Researcher: Which surface of the target, a DUF3168 domain-containing protein, does this antibody Fv cover?

The target sequence is: MLSDYFAVEPKIVDLLTPNEGILVVNTPFSVDDMLQITNIAPALNVIYVGDRGVDSVGQGRANMVTQQWLIVLAVRDASSQLDQTSNIRKEADPLIRELLSKMQGFNPQVAGFRSFERVDAGVQIGSSSGFAYFPFLFEIKFIN

The starting heavy chain (HC) and light chain (LC) variable domains are: VH: QVQLQESGPGLVKPSQTLSLTCSFSGFSLSTSYFMVGWIRQPSGKGLEWLAYIISDDQKYYNPSLKSRLTISKDTSKNQVSLKITSVTAADTAVYFCARNLTSPSSYWGQGTLVTVSS VL: DIQMTQSTSSLSASVGDRVTITCRASQRIGNNLAWYQQKPGKAVKLLIYYVSRLKSGVPSRFSGSGSGTDYTLTISSLQQEDFATYFCQQFYGGTITFGQGTKLEIK

Predicted starting complex, target first:
Amino acid sequence: MLSDYFAVEPKIVDLLTPNEGILVVNTPFSVDDMLQITNIAPALNVIYVGDRGVDSVGQGRANMVTQQWLIVLAVRDASSQLDQTSNIRKEADPLIRELLSKMQGFNPQVAGFRSFERVDAGVQIGSSSGFAYFPFLFEIKFIN
Amino acid sequence: QVQLQESGPGLVKPSQTLSLTCSFSGFSLSTSYFMVGWIRQPSGKGLEWLAYIISDDQKYYNPSLKSRLTISKDTSKNQVSLKITSVTAADTAVYFCARNLTSPSSYWGQGTLVTVSS
Amino acid sequence: DIQMTQSTSSLSASVGDRVTITCRASQRIGNNLAWYQQKPGKAVKLLIYYVSRLKSGVPSRFSGSGSGTDYTLTISSLQQEDFATYFCQQFYGGTITFGQGTKLEIK
């Protein structure tokens, strides 16, 4: 029996924390919450966005559930000048590559959970309130 | 090894400006990312956050004190400074600087006592 | 403005006791909760970051837990050197607030 549905959240935070380029790893409750509270960058945001699919396994004694986790890099968009877009991408590039390298295939070592897989994000965020946001969607399966 | 050292005047008269400096060793402010903050503790009281400055020069202030505070950095001297204007006896405290609060790379200075007295 | 409340200002305990110190946030703060230790005449030290993660060099008898608005620091078997004042701290949305502190004293 799964004792903590959100057991992987602290594992994601721990995986993403040792990074001199990231000042904070947050766990906002939603994308809207993240947009309201973003104040410091570079930051990573770990957001539970839901689950999908319930498949019966083990002769109907257990279910396979897929959790979806959005990982969002925030970088300061302080530009009021035209050439600042290249600076945002230059700052974001190494942070994005490290984030993707860490998350793809990450096994949180929580009983019943498998490994994270990157999937197509259905979320576009862009820039808001002086920050540029780069969202990446991951899925993990577990037996409930 | 990262170390932080606060430097201050020790004694300041009421209505004057209190100036504090935090100097760093084992860490350079010219690196890509940091957050440096100031915290104070009046005698027998708890910790009060004053301000922090980010490597991109963004500055954040405790709203209750914002009108009296100025934080700045000088990367060539490897220093962060705080000024508090119009001091009163209520500003008597030990003042700490700290790097990367609530992060595993968090480091605090030992603190410097500032007394506001005529 | 996010307030952090440590409802117990002082706590008496004996060496070997299991001690729990509580902290309540005025709103949800996610994982942005840390615990600090302060001894008289000593620098403030980070014990726990992100609710439950031990800073390197902190003894394993210290643990943190909580979610939502309610957080705890636990010392599983109190040692002589653990008598100190303990502060919780939030860093959610860019402001920093400390709890009032809980002083742990020899019984």

Modeller: It covers a strand running from Val24 to Asn26, the loops on either side, a loop carrying Asn39 and Ile40, parts of nearby helices, and Arg76. Numbering is sequential along each chain shown. All structures and binding effects here are computed, and none is measured.

Researcher: Taking the starting design as the parent sequence, would LC G30S strengthen its grip on the target?

Modeller: No, the predicted grip is far weaker. LC Gly30 only grazes target Thr27, and the serine variant has no reliable pose, so contacts cannot explain the loss. The loop may need a backbone shape that glycine adopts more easily. The parent sequence stays.

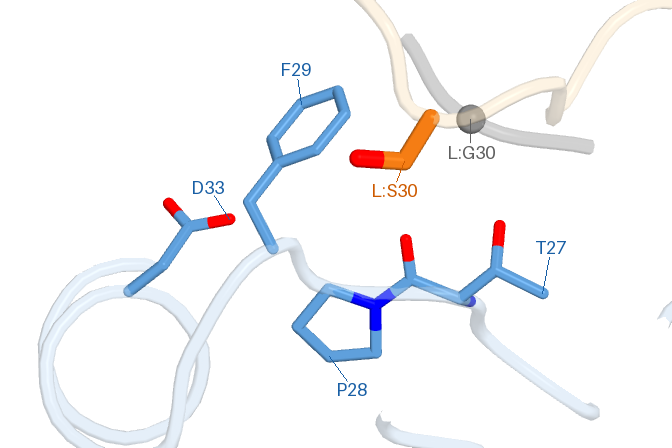
LC G30S laid onto the parent's pose near target Thr27, Pro28, Phe29 and Asp33, with the old side chain gray, the new one orange and target residues blue. Throughout, dashed lines are the polar contacts of just the one model drawn; the text follows the consensus of the predictions, so the two can differ.

Researcher: Is the variant with LC N31P, Y49I and F91V predicted to bind more strongly?

Modeller: Yes, much more strongly in the model, and it becomes the parent sequence. LC Pro31 still rests against target Thr27 but gives up asparagine's hydrogen bonds to Thr27 and the Val25 backbone. LC Val91 only brushes target Ile40, where phenylalanine packs against Val24 and Ile40. LC framework position 49 has no steady target contact with either side chain. Elsewhere, HC Thr102 gains a hydrogen bond to the target's Leu23 backbone and contact with Val24. These mixed changes hardly explain so large a gain, and no single mutation can take the credit.

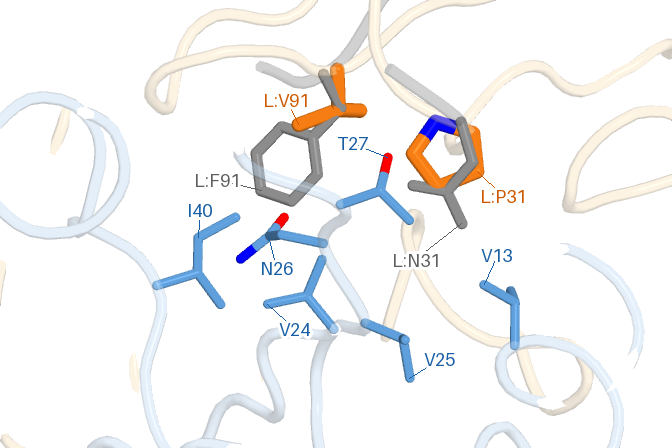
LC N31P and F91V beside target Val24, Val25, Thr27 and Ile40.

Researcher: Does LC P31S leave binding increased, decreased or unchanged?

Modeller: Increased, by prediction, and the mutation is carried forward. LC Ser31 keeps the packing against target Thr27 and adds a hydrogen bond to it through its own backbone. Proline lacks a backbone amide hydrogen, which may explain the difference. HC Tyr33 also engages target Glu91, and LC Arg28 meets target Phe29.

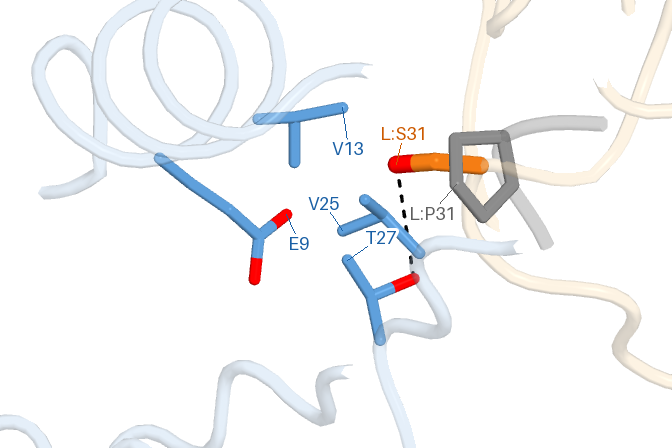
LC P31S with target Glu9, Val13, Val25 and Thr27.

Researcher: Does the HC M35A variant bind less or more avidly than the parent sequence?

Modeller: Far less avidly, the prediction says, so methionine stays. HC Met35, in CDR-H1, lies against target Ile40, whereas alanine only skims Leu23. The long nonpolar side chain probably fills space around Ile40 that a methyl group leaves empty.

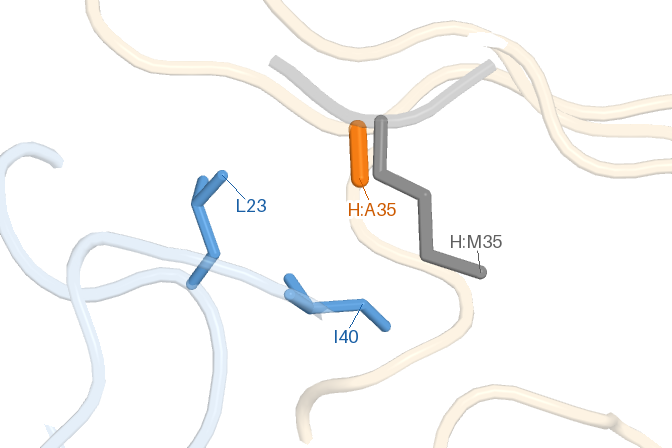
HC M35A near target Leu23 and Ile40.

Researcher: Up, down or flat: how does HC S103M affect binding?

Modeller: About flat in the model, and it is not kept. HC Ser103, in CDR-H3, scarcely reaches target Pro18, while methionine packs against Ile22 and Leu23. However, LC Asn32 loses its hydrogen bond to the target's Val25 backbone, and LC Tyr50 leaves target Pro18, so gains and losses may cancel.

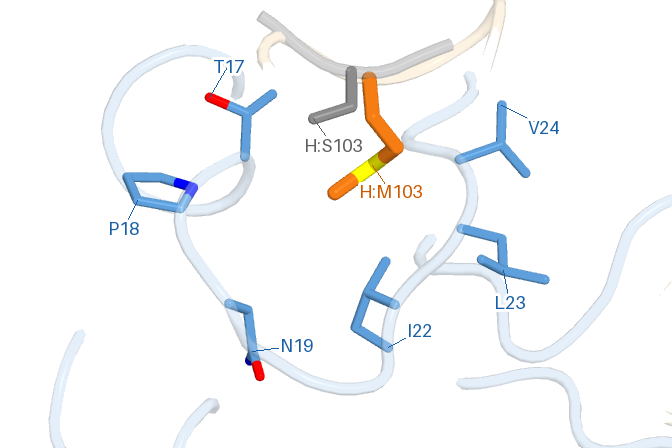
HC S103M beside target Pro18, Ile22 and Leu23.

Researcher: Would LC Y50V tighten the grip?

Modeller: No, it is predicted to weaken it, so tyrosine remains. LC Tyr50, in CDR-L2, packs against target Val13, Pro18 and Val25 and hydrogen-bonds to the Val25 backbone. Valine offers nonpolar contact with target Val13 and Thr17, but it is shorter and has no hydroxyl. Losing the link to the strand is the likely cost.

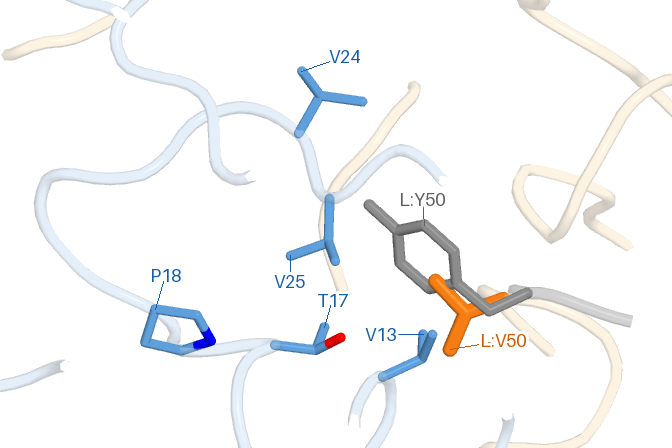
LC Y50V with target Val13, Thr17, Pro18 and Val25.

Researcher: Is the LC Y50S variant expected to bind more strongly?

Modeller: No, it is expected to bind far more weakly and is set aside. Serine loses tyrosine's packing and its bond to the target's Val25 backbone, only grazing Val13 and Thr17. Since valine costs less, nonpolar bulk seems to matter here, and a hydroxyl on a short side chain appears to be no substitute.

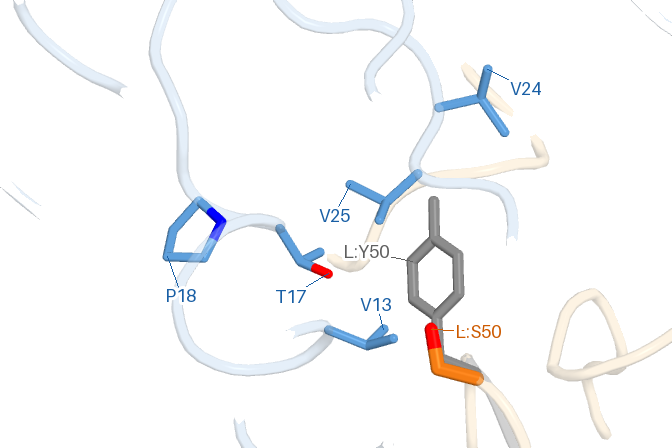
LC Y50S with target Val13, Thr17, Pro18 and Val25.

Researcher: How would you classify HC N100Y and S103Y together with LC Y50V?

Modeller: Predicted binding is greatly decreased, and the parent sequence stands. In the parent, HC Asn100 and Ser103 lightly touch target Leu23 and Pro18, respectively. The variant cannot be placed with confidence, so its contacts are unknown. LC Y50V is unfavorable alone, and the new rings may crowd CDR-H3, but their shares cannot be separated.

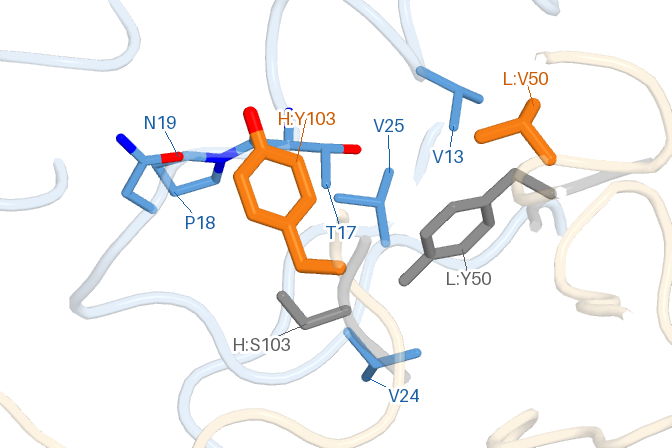
LC Y50V and HC S103Y near target Val13, Pro18, Asn19 and Val25.

Researcher: Would the LC Y92F variant bind less or more avidly?

Modeller: Much less avidly, as modelled, so it is dropped. Both rings at this CDR-L3 position pack against target Ile37, but only tyrosine hydrogen-bonds to Asp33. The mutation removes just the hydroxyl, which suggests that this polar contact matters in the current parent.

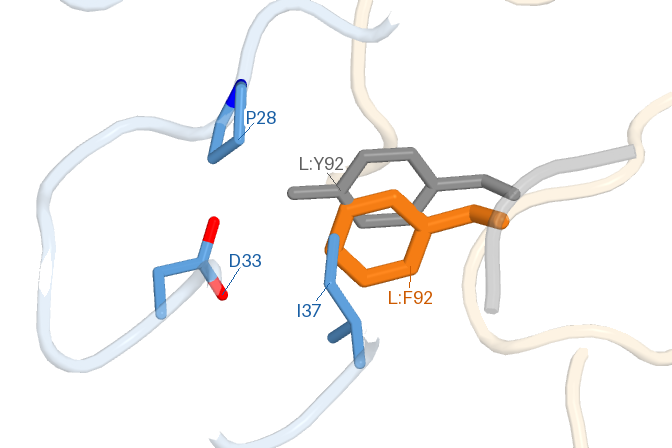
LC Y92F beside target Pro28, Asp33 and Ile37.

Researcher: Does binding go up, go down or stay flat with LC V91F?

Modeller: Predicted binding goes up, giving a new parent sequence. Valine hardly reaches target Ile40, while phenylalanine, the starting residue here, packs against Val24. LC Asn32 gains contact with target Asn26 and a hydrogen bond to the Thr27 backbone, and LC Tyr92 meets target Pro28. The ring plausibly seats the LC loops better, although HC Tyr33 lets go of target Leu23 and Glu91.

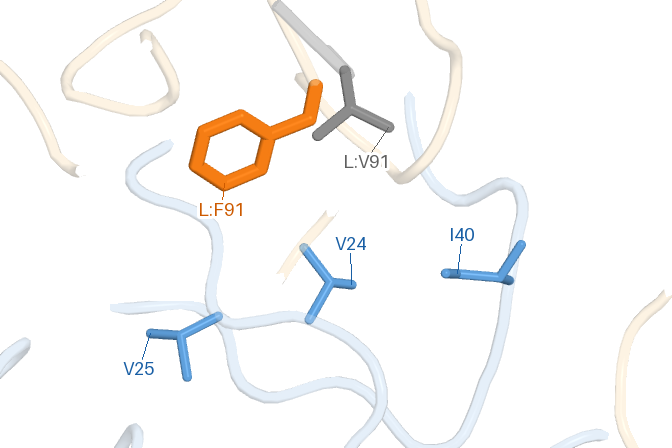
LC V91F with target Val24, Val25 and Ile40.

Researcher: Would HC Y60F with LC S31N and N32Q strengthen the hold?

Modeller: No, the computed hold is far weaker, and none is kept. HC Phe60 still touches target Asn39 but loses tyrosine's packing against Ile40 and its hydrogen bonds to Arg76 and the Asn39 backbone. LC Asn31 lacks serine's bonds to target Glu9 and Thr27. LC Gln32 retains the bond to the target's Val25 backbone but loses those to Asn26 and Thr27. These conservative mutations together thin the polar network, which probably explains the drop, though none is isolated.

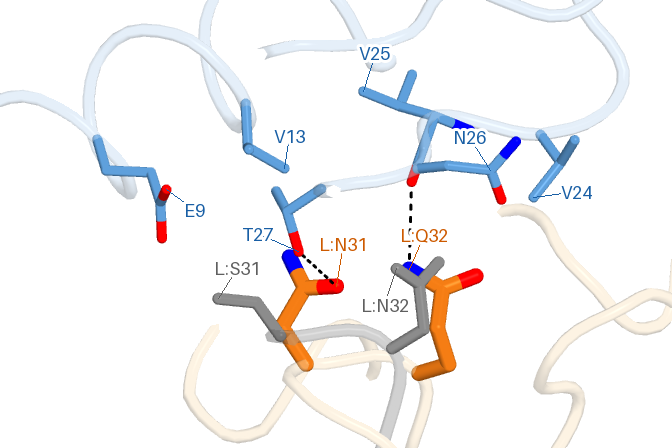
LC S31N and N32Q near target Glu9, Val25, Asn26 and Thr27.

Researcher: Is LC N32V predicted to give stronger binding?

Modeller: No, the prediction is weaker binding, so asparagine stays. LC Asn32 hydrogen-bonds to target Asn26 and the backbone of Val25 and Thr27, while valine merely brushes Val24 and Val25. An amide can both donate and accept hydrogen bonds, which likely suits this exposed backbone better than a nonpolar branch does.

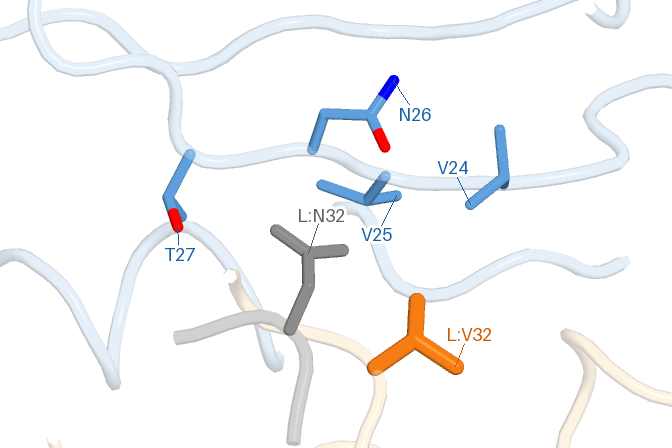
LC N32V beside target Val24, Val25, Asn26 and Thr27.

Researcher: Is binding increased, decreased or unchanged by LC G93V?

Modeller: Decreased in the model, and glycine is retained. The backbone of LC Gly93 hydrogen-bonds to target Asn26 and to the backbone of Asn39 and Ile40. Valine trades these for packing against target Ile37, and LC Asn32 also loses its bonds to the target backbone. A side chain here probably keeps CDR-L3 from approaching closely.

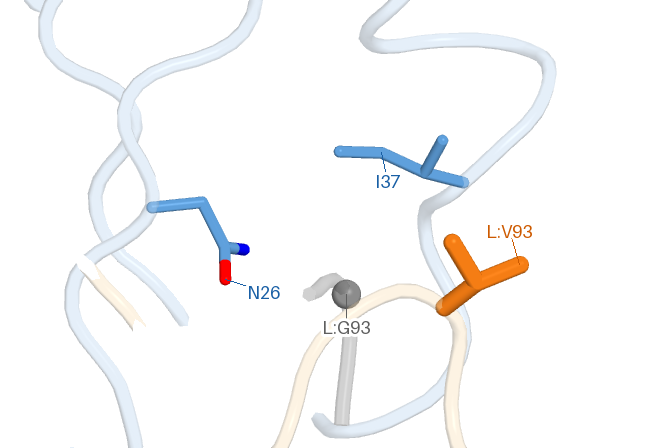
LC G93V near target Asn26 and Ile37.

Researcher: Does the HC Y33S variant bind less or more avidly?

Modeller: About equally, by prediction, so the parent sequence is unchanged. HC Tyr33 lies against target Gly21 and Pro42, and serine against Gly21 and Leu23. The ring seems to contribute little in this setting.

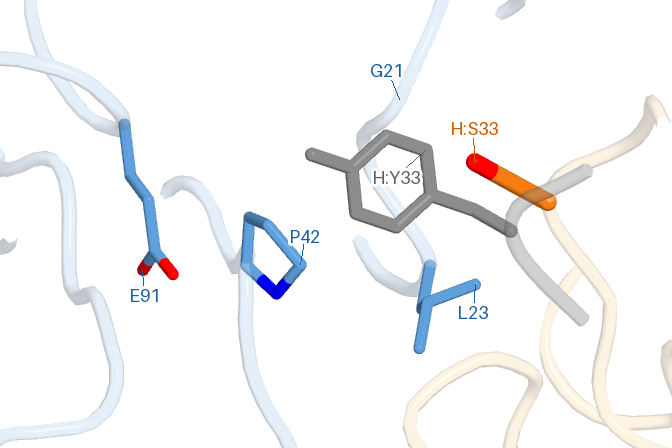
HC Y33S with target Gly21, Leu23, Pro42 and Glu91.

Researcher: Up, down or flat for HC I54M and T102L with LC G93P?

Modeller: Sharply down in the prediction, and the variant is not kept. HC Met54 preserves contact with target Ile40. HC Leu102 still meets target Val24 but loses threonine's bond to the Leu23 backbone. LC Pro93 packs against target Asn26 and Ile37 without glycine's backbone bonds. The lost hydrogen bonds are a plausible cause, consistent with LC G93V, but the effect belongs to the combination.

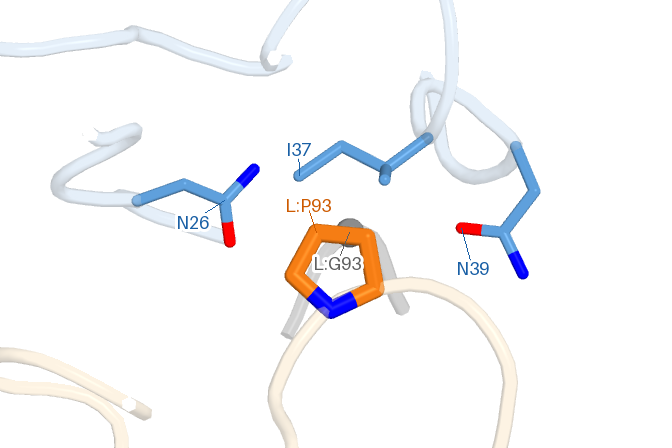
LC G93P beside target Asn26, Ile37 and Asn39.

Researcher: Which design ranks best overall?

Modeller: The parent sequence established by LC V91F: VH: QVQLQESGPGLVKPSQTLSLTCSFSGFSLSTSYFMVGWIRQPSGKGLEWLAYIISDDQKYYNPSLKSRLTISKDTSKNQVSLKITSVTAADTAVYFCARNLTSPSSYWGQGTLVTVSS VL: DIQMTQSTSSLSASVGDRVTITCRASQRIGSNLAWYQQKPGKAVKLLIIYVSRLKSGVPSRFSGSGSGTDYTLTISSLQQEDFATYFCQQFYGGTITFGQGTKLEIK

It is predicted to bind far better than the start, with a confidently modelled interface, yet differs only by LC N31S and Y49I. LC Ser31 hydrogen-bonds to target Glu9 and Thr27. LC Y49I never appears as a lone mutation, and any contribution from it is presumably indirect.

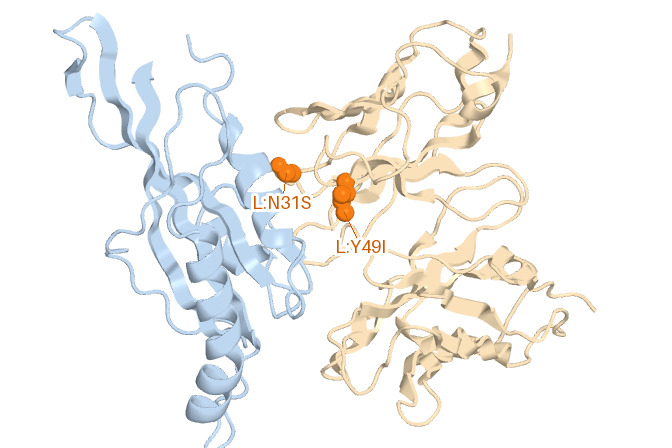
The whole final complex, with the target pale blue, the binder pale orange and the side chains from LC N31S and Y49I as orange spheres.

Researcher: What does this target want from a binder?

Modeller: The predictions favor hydrogen bonds to its exposed backbone, flanked by nonpolar packing. Along target Leu23 to Thr27, that means compact polar residues at LC Ser31, LC Asn32 and probably HC Thr102, with aromatic rings at LC Tyr50 and Phe91. Around target Asn39 and Ile40, they favor glycine at LC 93, a long nonpolar side chain at HC 35 and, less certainly, tyrosine at HC 60. Tyrosine is also preferred at LC 92, although neither its bond to target Asp33 nor the HC Met35 contact persists in the final model. Salt bridges join HC Asp56 to target Arg76 and LC Arg53 to target Asp14, but no variant tests them.

The predictions argue against replacing LC Gly30 or Gly93, shrinking LC Tyr50 or HC Met35, and trading hydrogen bonds for nonpolar bulk. HC 33 and 103 each tolerate the single mutation tried, without a predicted gain.